Mutating a nanobody against a Bacteroidota outer membrane protein

The target was an outer membrane beta-barrel domain-containing protein from Bacteroidota, and the binder was a nanobody of 124 residues.

Target sequence: MKKLVIISILATFTLSGMAQKFSGGLYFSPTFNWMKPDVKQIEKDAMRTSFGFGLEGDFILTDNFVIASGLRFNNMGGSLKYLDTVPKFVTPDSTYKLNPGHVVKYKTQYVGIPIYIKGKTNEIGGIFYFMKAGVVPSFRYSAKGDVTVNSNDDIRDEVRGIYTSFELGGGIEYVLGGNTRVLAEIVYSNGLTDVTKTVLVGKTKTDKVVQNGIMLNVGILF

Starting nanobody: QVQLVESGGGLVQPGGSLRLSCAASGFTSSIKVMAWFRQAPGKEREGVSWLHLDEDVETYVDSVKDRFTISRHNANNTVYLQMNMLKPEDTAIYYCAATTRENPKDKEEDFDYWGQGTQVTVSS

Backbone model:
């Protein structure tokens, strides 16, 4: 009996606290992605256009500063051209040998936990203008790729499970009424860590390739 | 309308090498993938190696990936399988196959054209 009362009180307090100093919402995220290699033996080939969505939780520090976090579900990737041989590009069923000049299209899916500091203006004509910056650890839950044209292989063994990015963005929150706002923002994501596990001929270590992108987020905050 | 003819099979001792050839004739311009399959006695036919002709990508199953090499001569209609370090378990009838599909799987039903097969026997 006492445990149920305590759990109920904690749940009530959590909801009350969120209403006072917390704003939540969800967004749709058209995204332009590319992979950027750090070596001359791998070239960026093409960007990938995709979509994502997310849940935003804003912890209001002051009228003008917010800690924004949440969960972000993004389809990421891009194309890489390998200028040296890839002796073994591994899939669960078989192993590819890629000759110089071959392009692989990466189609990866991540769950991110954004941690931003958001600075907002005062309300101007029903609009809050803002900028934000932060870091986003991202956890892969799917790795597919076109090793050959439209092959849609499982490439989990060639893609790392975690990467971290630095992100910078800005946009508006348009007031609809009460605490309800329409969110529109642009976010640039610059990967900080390697996302691939592919090893080129004559090497024993992977080469660094980072995941970059531009997200156009549209959503609703409450 | 595509014909495939294999050659190069035979008897070899363990650790030996053989080179199989597959000559394709007929209307070959639509062929996207050429492959080698094999069928050991009492077993199902299995894929060994694939060559994606337009992309020049070689695919190998794990059991052969460091020992066998698939290739073709220039842009001609002949595909080769160089088999090195042969083991008794490599004993099988080897078939050349071809398909117009971009992305066949390791299943024989994805291949439209088949050769007659060539016997490879590895025994001491």
């Amino acid at each position: 009996m006492k445990k149920l009362v305590i759990i109920s009180i904690l749940a009530t307090f959590t909801l009350s606290g969120m209403a006072q100093k917390f704003s939540g919402g969800l967004y749709f995220s058209p995204t332009f992605n590319w992979m950027k290699p750090d070596v001359k033996q791998i070239e960026k080939d093409a960007m990938r256009t995709s979509f994502g969505f997310g849940l935003e939780g804003d912890f209001i520090l002051t009228d003008n500063f917010v800690i924004a976090s949440g969960l972000r579900f993004n389809n990421m990737g891009g194309s890489l051209k390998y200028l040296d041989t890839v002796p073994k590009f591994v899939t669960p069923d078989s192993t590819y040998k890629l000759n110089p000049g071959h392009v692989v299209k990466y189609k990866t899916q991540y769950v991110g936990i954004p941690i931003y500091i958001k600075g907002k203006t005062n309300e101007i004509g029903g609009i809050f203008y803002f900028m934000k910056a932060g870091v986003v650890p991202s956890f892969r839950y799917s790795a597919k790729g076109d090793v050959t044209v439209n092959s849609n292989d499982d490439i989990r063994d060639e893609v790392r499970g975690i990467y971290t990015s630095f992100e910078l963005g800005g946009g508006i929150e348009y007031v609809l009424g009460g605490n309800t706002r329409v969110l529109a923002e642009i976010v640039y994501s610059n990967g900080l860590t390697d996302v691939t596990k592919t090893v080129l001929v004559g090497k024993t270590k992977t080469d660094k390739v980072v995941q970059n992108g531009i997200m156009l987020n549209v959503g609703i905050l409450f | 309308q595509v014909q495939l003819v294999e050659s190069g099979g035979g008897l070899v001792q363990p650790g030996g090498s053989l080179r199989l050839s597959c000559a394709a004739s007929g209307f070959t311009s639509s062929i996207k993938v050429m492959a080698w399959f094999r069928q050991a006695p009492g077993k199902e036919r299995e894929g060994v190696s694939w060559l994606h002709l337009d992309e020049d990508v070689e695919t190998y199953v794990d059991s052969v990936k460091d020992r066998f090499t698939i290739s073709r001569h220039n842009a001609n209609n002949t595909v080769y399988l160089q088999m090195n370090m042969l083991k008794p378990e490599d004993t099988a009838i080897y078939y050349c196959a071809a398909t117009t599909r971009e992305n066949p799987k390791d299943k024989e039903e994805d291949f439209d054209y088949w050769g007659q097969g060539t016997q490879v026997t590895v025994s001491s």

The site had two parts, a stretch of strand and loop from the target's Lys88 to His102, and a loop around its Thr148, Val149 and Asn150. Residues are numbered sequentially along each chain, not by an antibody scheme. Every structure and every effect on binding here was computed by a prediction model, and none was measured.

At the start, the nanobody's CDR2 and adjoining framework lay along the target's strand, with backbone hydrogen bonds from Glu58 to the target's Lys97 and from Tyr60 to its Thr95. CDR3 reached the loop through Asn103. Each round was built on the parent sequence, the highest-ranked design up to that point.

Round one made Glu55Asp + Asp56Thr in CDR2, and predicted affinity fell sharply. Glu55 had rested against the target's Thr148 and Val149 and hydrogen-bonded to the Val149 backbone, while the backbone of Asp56 bonded to the target's Asn99. The variant could not be placed reliably. Aspartate keeps the charge but is a carbon shorter, so it may have lacked the reach.

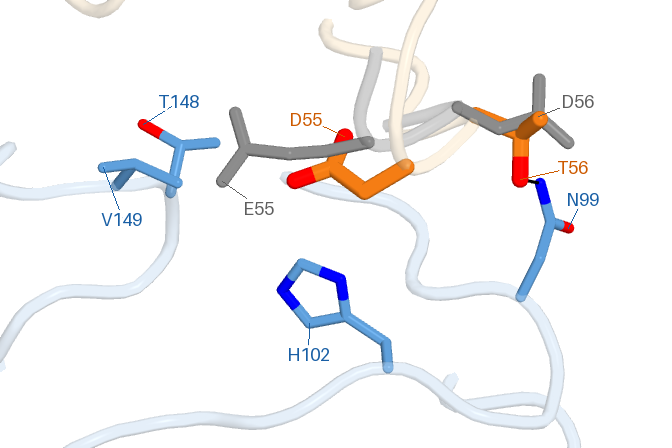
Glu55Asp + Asp56Thr near the target's Asn99, Thr148 and Val149, with old side chains gray, new ones orange and target residues blue. The close-ups each come from a single predicted structure, whose polar contacts are dashed; the discussion ignores those that don't recur across predictions.

Round two, Glu55Leu + Glu58Ser, ranked lower, with no dependable binding mode. Glu58 had lain alongside the target's Lys97 and formed a salt bridge with it. Serine cannot supply that charge, and leucine has no side-chain group to bond with the target's Val149, so either could have contributed.

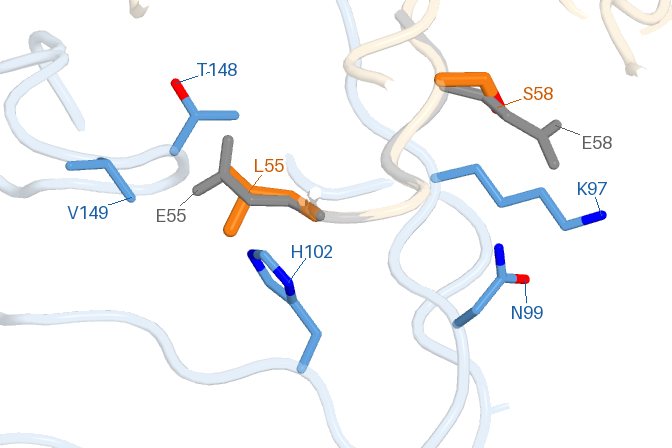
Glu55Leu + Glu58Ser laid onto the earlier design's pose, near the target's Lys97, Thr148 and Val149.

In round three, Glu55Tyr + Thr59Asn + Asn103Arg gave a predicted loss. Thr59 had leaned on the target's Tyr96, and Asn103 had hydrogen-bonded to its Thr148 and to the backbone of Val149 and Asn150. Bulkier residues at 55 and 103 might have crowded that loop, but the geometry was too uncertain to tell.

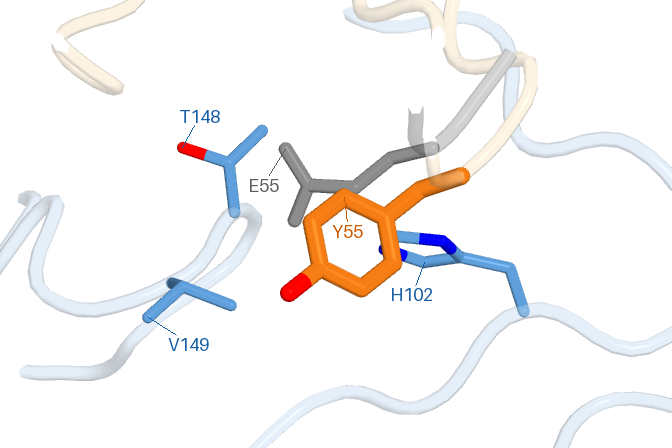
Glu55Tyr beside the target's His102, Thr148 and Val149.

Round four paired Thr59Lys + Lys107His, and predicted affinity rose greatly. Lys59 kept the contact with the target's Tyr96 and extended it to Ser94, plausibly because lysine's long carbon chain can lie along an aromatic ring. Position 107, in CDR3, made no consistent contact either way. Elsewhere in CDR3, Asn103 gave up its hydrogen bonds and Lys105 gained one to the target's Asn150 backbone. Neither mutation was tested alone, and both entered the parent sequence.

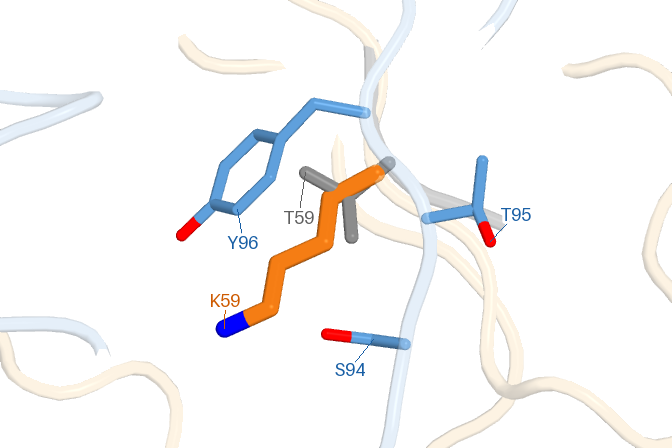
Thr59Lys beside the target's Ser94, Thr95 and Tyr96.

With Val57Pro + Asn103Leu in round five came a large predicted loss. Val57 had nestled among the target's Tyr96, Leu98, His102 and Thr148, and proline held on to only His102 and Thr148. Position 103 merely grazed the target's loop before and after. The lost hydrophobic contact is the likelier cause, and proline also suits a strand poorly.

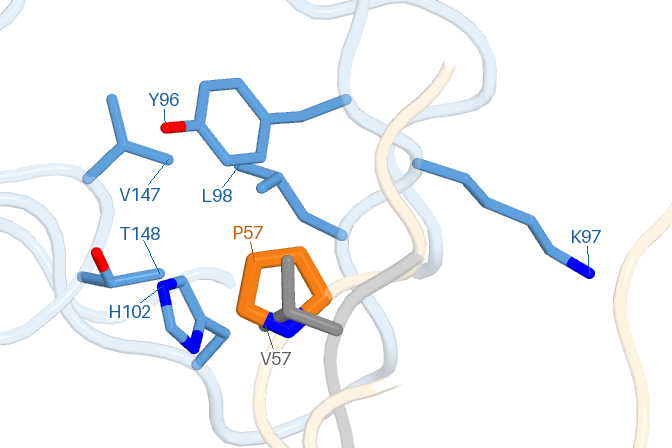
Val57Pro among the target's Tyr96, Leu98, His102 and Thr148.

Round six, His52Ser + Glu55Lys + Glu58Gln, ranked far lower, and no trustworthy complex emerged. His52 had touched the target's Thr148, and Glu55 had by now settled against its His102 and Thr148. The mutations shrank the first side chain, reversed the charge of the second and neutralized the partner of the target's Lys97. Their effects could not be separated.

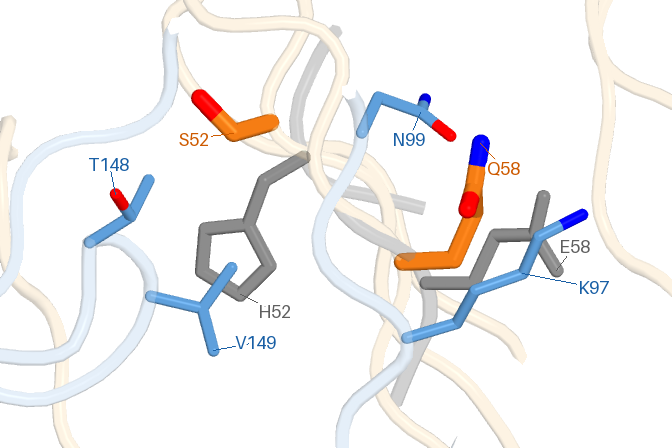
His52Ser and Glu58Gln near the target's Lys97, Thr148 and Val149.

Round seven tried Lys59Thr + Asp106Arg, and predicted affinity dropped steeply. The restored threonine only brushed the target's Ser94, Thr95 and Tyr96. Arg106 skimmed Ser94, where aspartate had made no regular contact. In CDR3, Asn103 recovered bonds to the target's Thr148 and Val149, while Lys105 lost its bond. This supports a role for Lys59, although the arginine may have done harm too.

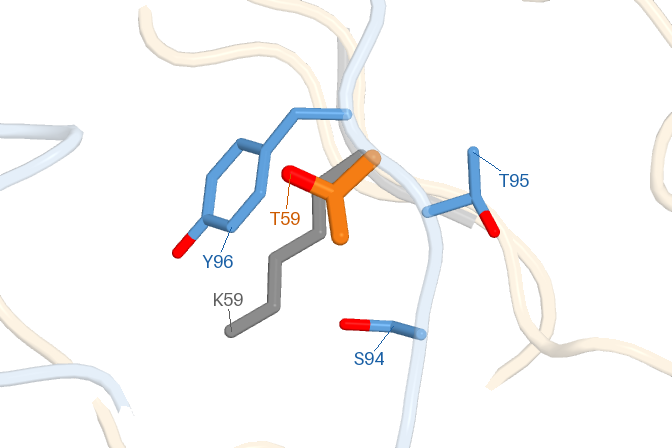
Lys59Thr beside the target's Ser94, Thr95 and Tyr96.

Glu55Arg + Asp56His, in round eight, produced a large predicted loss. Arg55 kept none of the glutamate's contacts with the target's His102, Thr148 and Val149. His56 bonded to the target's Asn99 through the backbone, but the side-chain bond that Asp56 made in the parent sequence was gone. Arginine is a hydrogen-bond donor and presumably could not replace an accepting carboxylate.

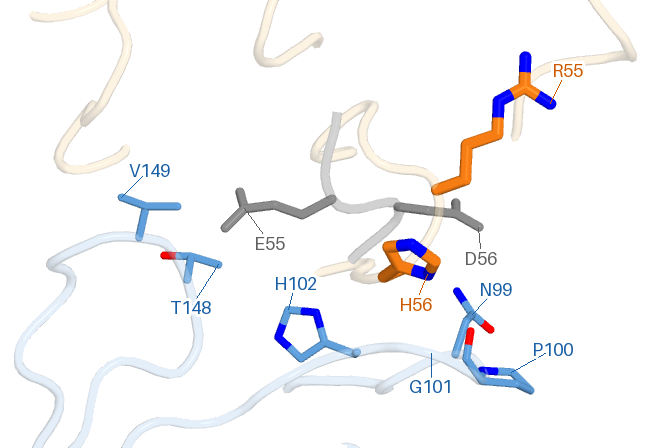
Glu55Arg + Asp56His near the target's Asn99, His102, Thr148 and Val149.

Round nine, Val57Asp + Glu58Ile, ranked much lower and left the nanobody's placement unresolved. The pair put a charge where valine had met the target's Tyr96 and Leu98, and a hydrocarbon where glutamate had met its Lys97. Both look like chemical mismatches.

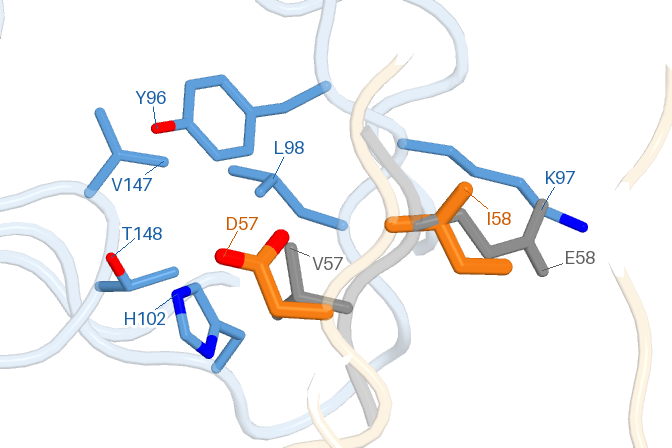
Val57Asp + Glu58Ile laid onto the earlier design's pose, near the target's Tyr96, Lys97 and Leu98.

In round ten, Glu58Thr + Lys59Gln + Lys105Arg sent predicted affinity far down. Thr58 retained the backbone bond to the target's Lys97 but lost the salt bridge and side-chain contact. Gln59 still lay against the target's Ser94 and Tyr96, even adding a hydrogen bond to Ser94. Arg105 let go of the target's Asn150, which Asn103 picked up. Backbone pairing alone was apparently not enough.

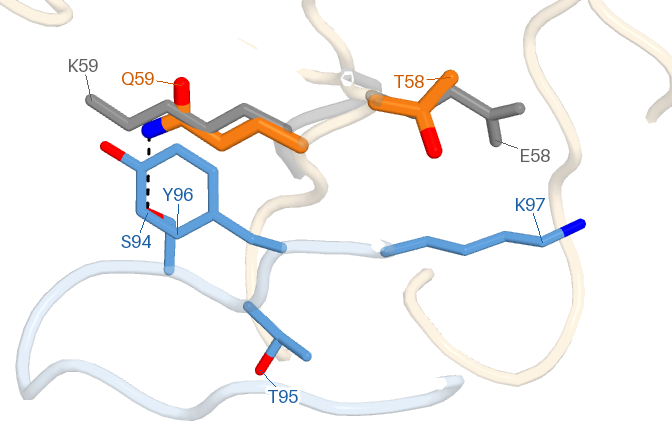
Glu58Thr and Lys59Gln along the target's Ser94, Tyr96 and Lys97.

Round eleven introduced Asp56Tyr + Lys59Tyr, for a large predicted loss. Rings replaced the side chains that had met the target's Asn99 and its Ser94 and Tyr96. With no credible arrangement of the complex, contacts could not show which was responsible.

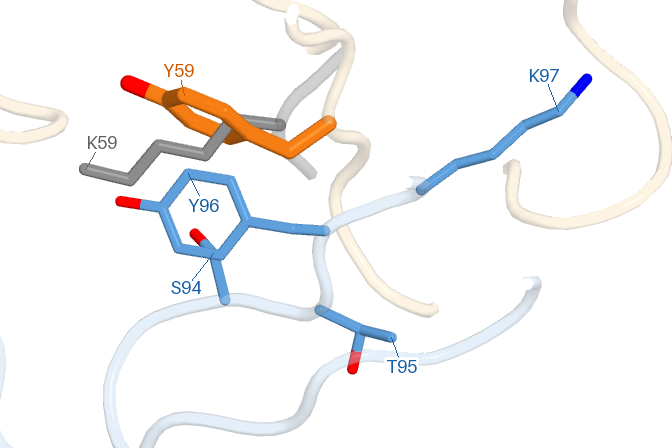
Lys59Tyr near the target's Ser94, Tyr96 and Lys97.

Round twelve, Glu55Phe + Val57Ile, also ranked far lower. Phe55 traded the target's His102, Thr148 and Val149 for its Gly101 and a backbone bond to Asn99. Ile57, though larger than valine, lost touch with the target's Leu98. The side-chain bonds of Asp56 and Lys105 disappeared, while Lys59 bonded to the target's Tyr96 and Asn103 to its Asn150. Extra hydrophobic bulk seems to have disturbed the fit.

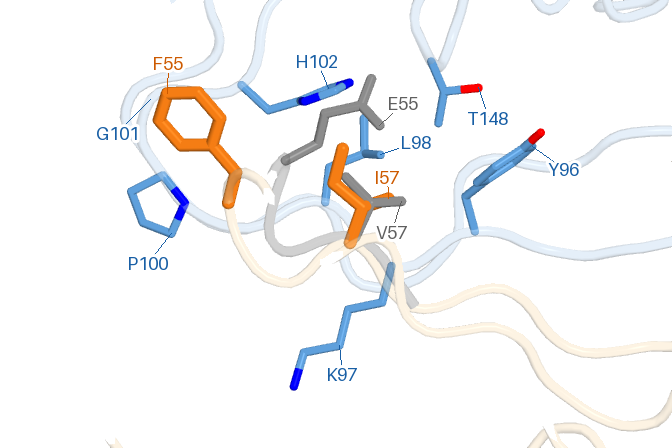
Glu55Phe + Val57Ile near the target's Tyr96, Leu98, Gly101 and His102.

Round thirteen combined Asp56Tyr + Asn103Thr, and predicted affinity was essentially unchanged. Tyr56 kept only the backbone bond to the target's Asn99, while Thr103 sat more snugly against its Val149 and Asn150 than asparagine had. Tyrosine could thus be tolerated at 56, which casts suspicion on Lys59Tyr in round eleven, unless Thr103 was offsetting a cost. The parent sequence stayed as it was.

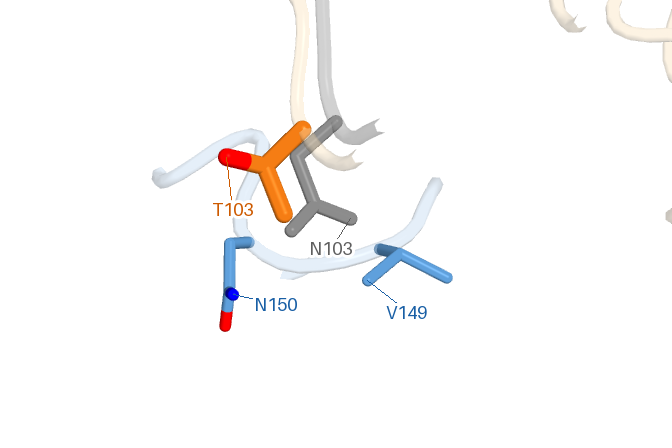
Asn103Thr beside the target's Val149 and Asn150.

In round fourteen, Asp56Glu + Val57Thr + Glu58Ser brought a steep predicted loss. Positions 56 and 58 kept only their backbone bonds. Thr57 hydrogen-bonded to the target's His102 but lost Leu98 and Thr148, and Asn103 took over from Lys105 at the target's Asn150. Threonine resembles valine in shape, so its polarity may have mattered, as may the missing salt bridge.

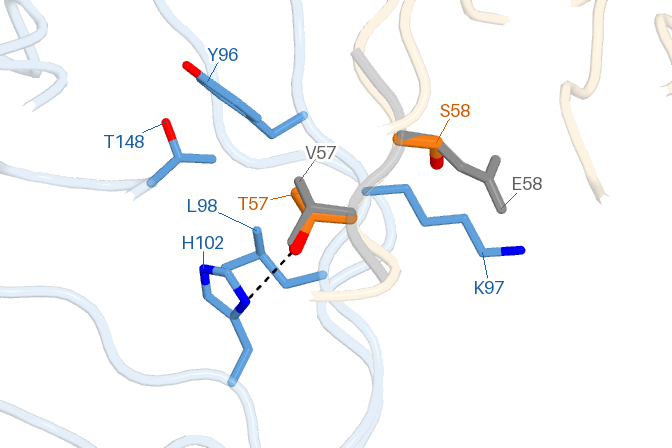
Val57Thr and Glu58Ser near the target's Tyr96, Lys97, Leu98 and His102.

Round fifteen, Ser30Asp + Pro104His, ranked higher. Neither position, in CDR1 and CDR3 respectively, made lasting contact with the target before or after, and Glu55 actually slipped off the target's Thr148. The contacts did not explain this predicted gain. Both mutations joined the parent sequence.

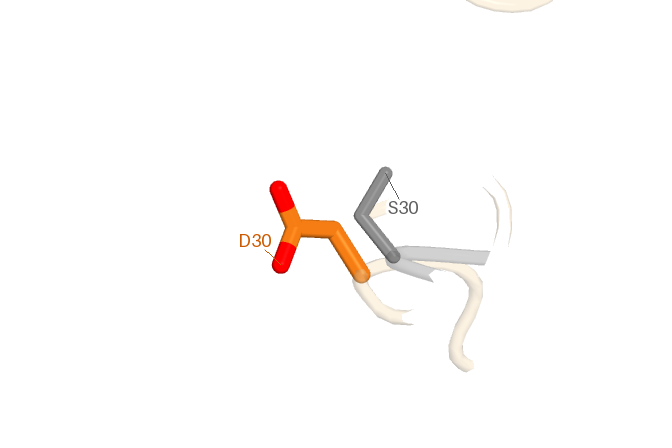
Ser30Asp, with no target residue close enough to be drawn.

Under Val57His + Glu58Ala in round sixteen, predicted affinity fell a long way, and the model could not settle on a complex. A larger, polar ring had replaced the valine next to the target's Tyr96 and Leu98, and alanine offered no charge to its Lys97. Either could account for the result.

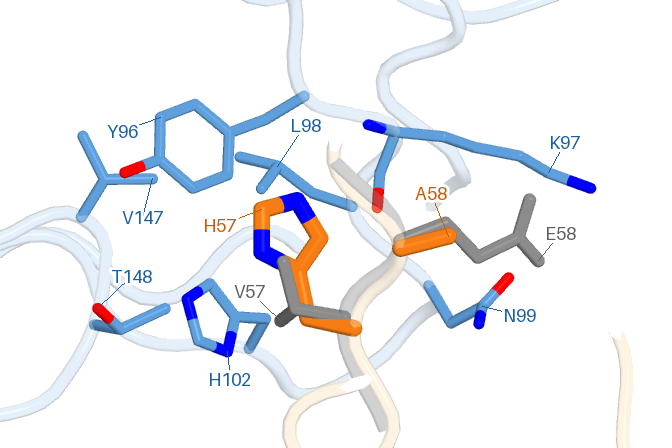
Val57His + Glu58Ala laid onto the earlier design's pose, near the target's Tyr96, Lys97, Leu98 and His102.

Round seventeen made Asp54Thr + Asn103Gly + Asp106Asn, and the outcome was a predicted gain. Asn103 had only grazed the target's Asn150, whereas Gly103 formed a backbone-to-backbone bond with its Val149, perhaps because glycine lets the chain approach closely. Positions 54 and 106 stayed clear of the target. Glu55 regained the target's Thr148, and the framework's Asp62 met its Asp93 and bonded to the Ser94 backbone, while Lys105 released Asn150. All three mutations were kept, and none can be credited alone.

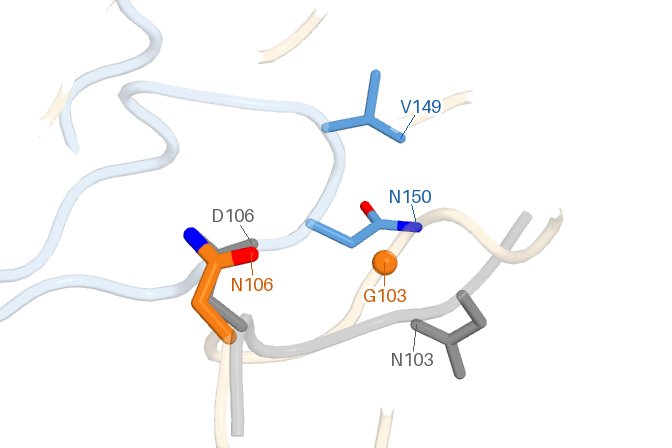
Asn103Gly and Asp106Asn, with the target's Val149 and Asn150.

That design was the best overall, ranking far higher than the start with a confidently predicted interface. It carried Ser30Asp + Asp54Thr + Thr59Lys + Asn103Gly + Pro104His + Asp106Asn + Lys107His.

Final nanobody: QVQLVESGGGLVQPGGSLRLSCAASGFTSDIKVMAWFRQAPGKEREGVSWLHLTEDVEKYVDSVKDRFTISRHNANNTVYLQMNMLKPEDTAIYYCAATTREGHKNHEEDFDYWGQGTQVTVSS

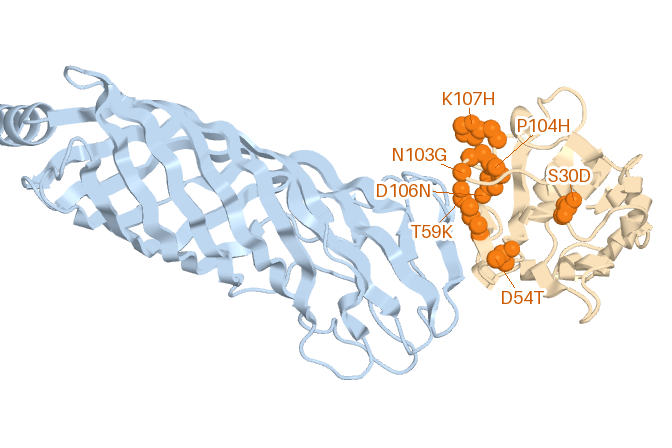
The whole final complex, with the target pale blue, the nanobody pale orange and side chains that differ from the start as orange spheres.

So what did this target want? The predictions favored a CDR2 paired with the target's strand, with a small hydrophobic valine at 57 against the target's Tyr96 and Leu98, a glutamate at 58 for its Lys97, and a long lysine at 59 across its Ser94 and Tyr96. They also favored glutamate at 55, bonding to the target's Val149 backbone. Position 56 could bond through its backbone and looked more forgiving. The framework extended the interface through Tyr60, Asp62, Lys65 and a salt bridge from Asp66 to the target's Lys88, though these were never varied.

The predictions argued against removing the charge at 58, putting a polar, larger or proline residue at 57, and replacing either Glu55 or Lys59. Since mutations always came in groups, these are patterns and not isolated effects. There was more room for change in CDR3, where the favored design brought a glycine backbone at 103 up to the target's Val149.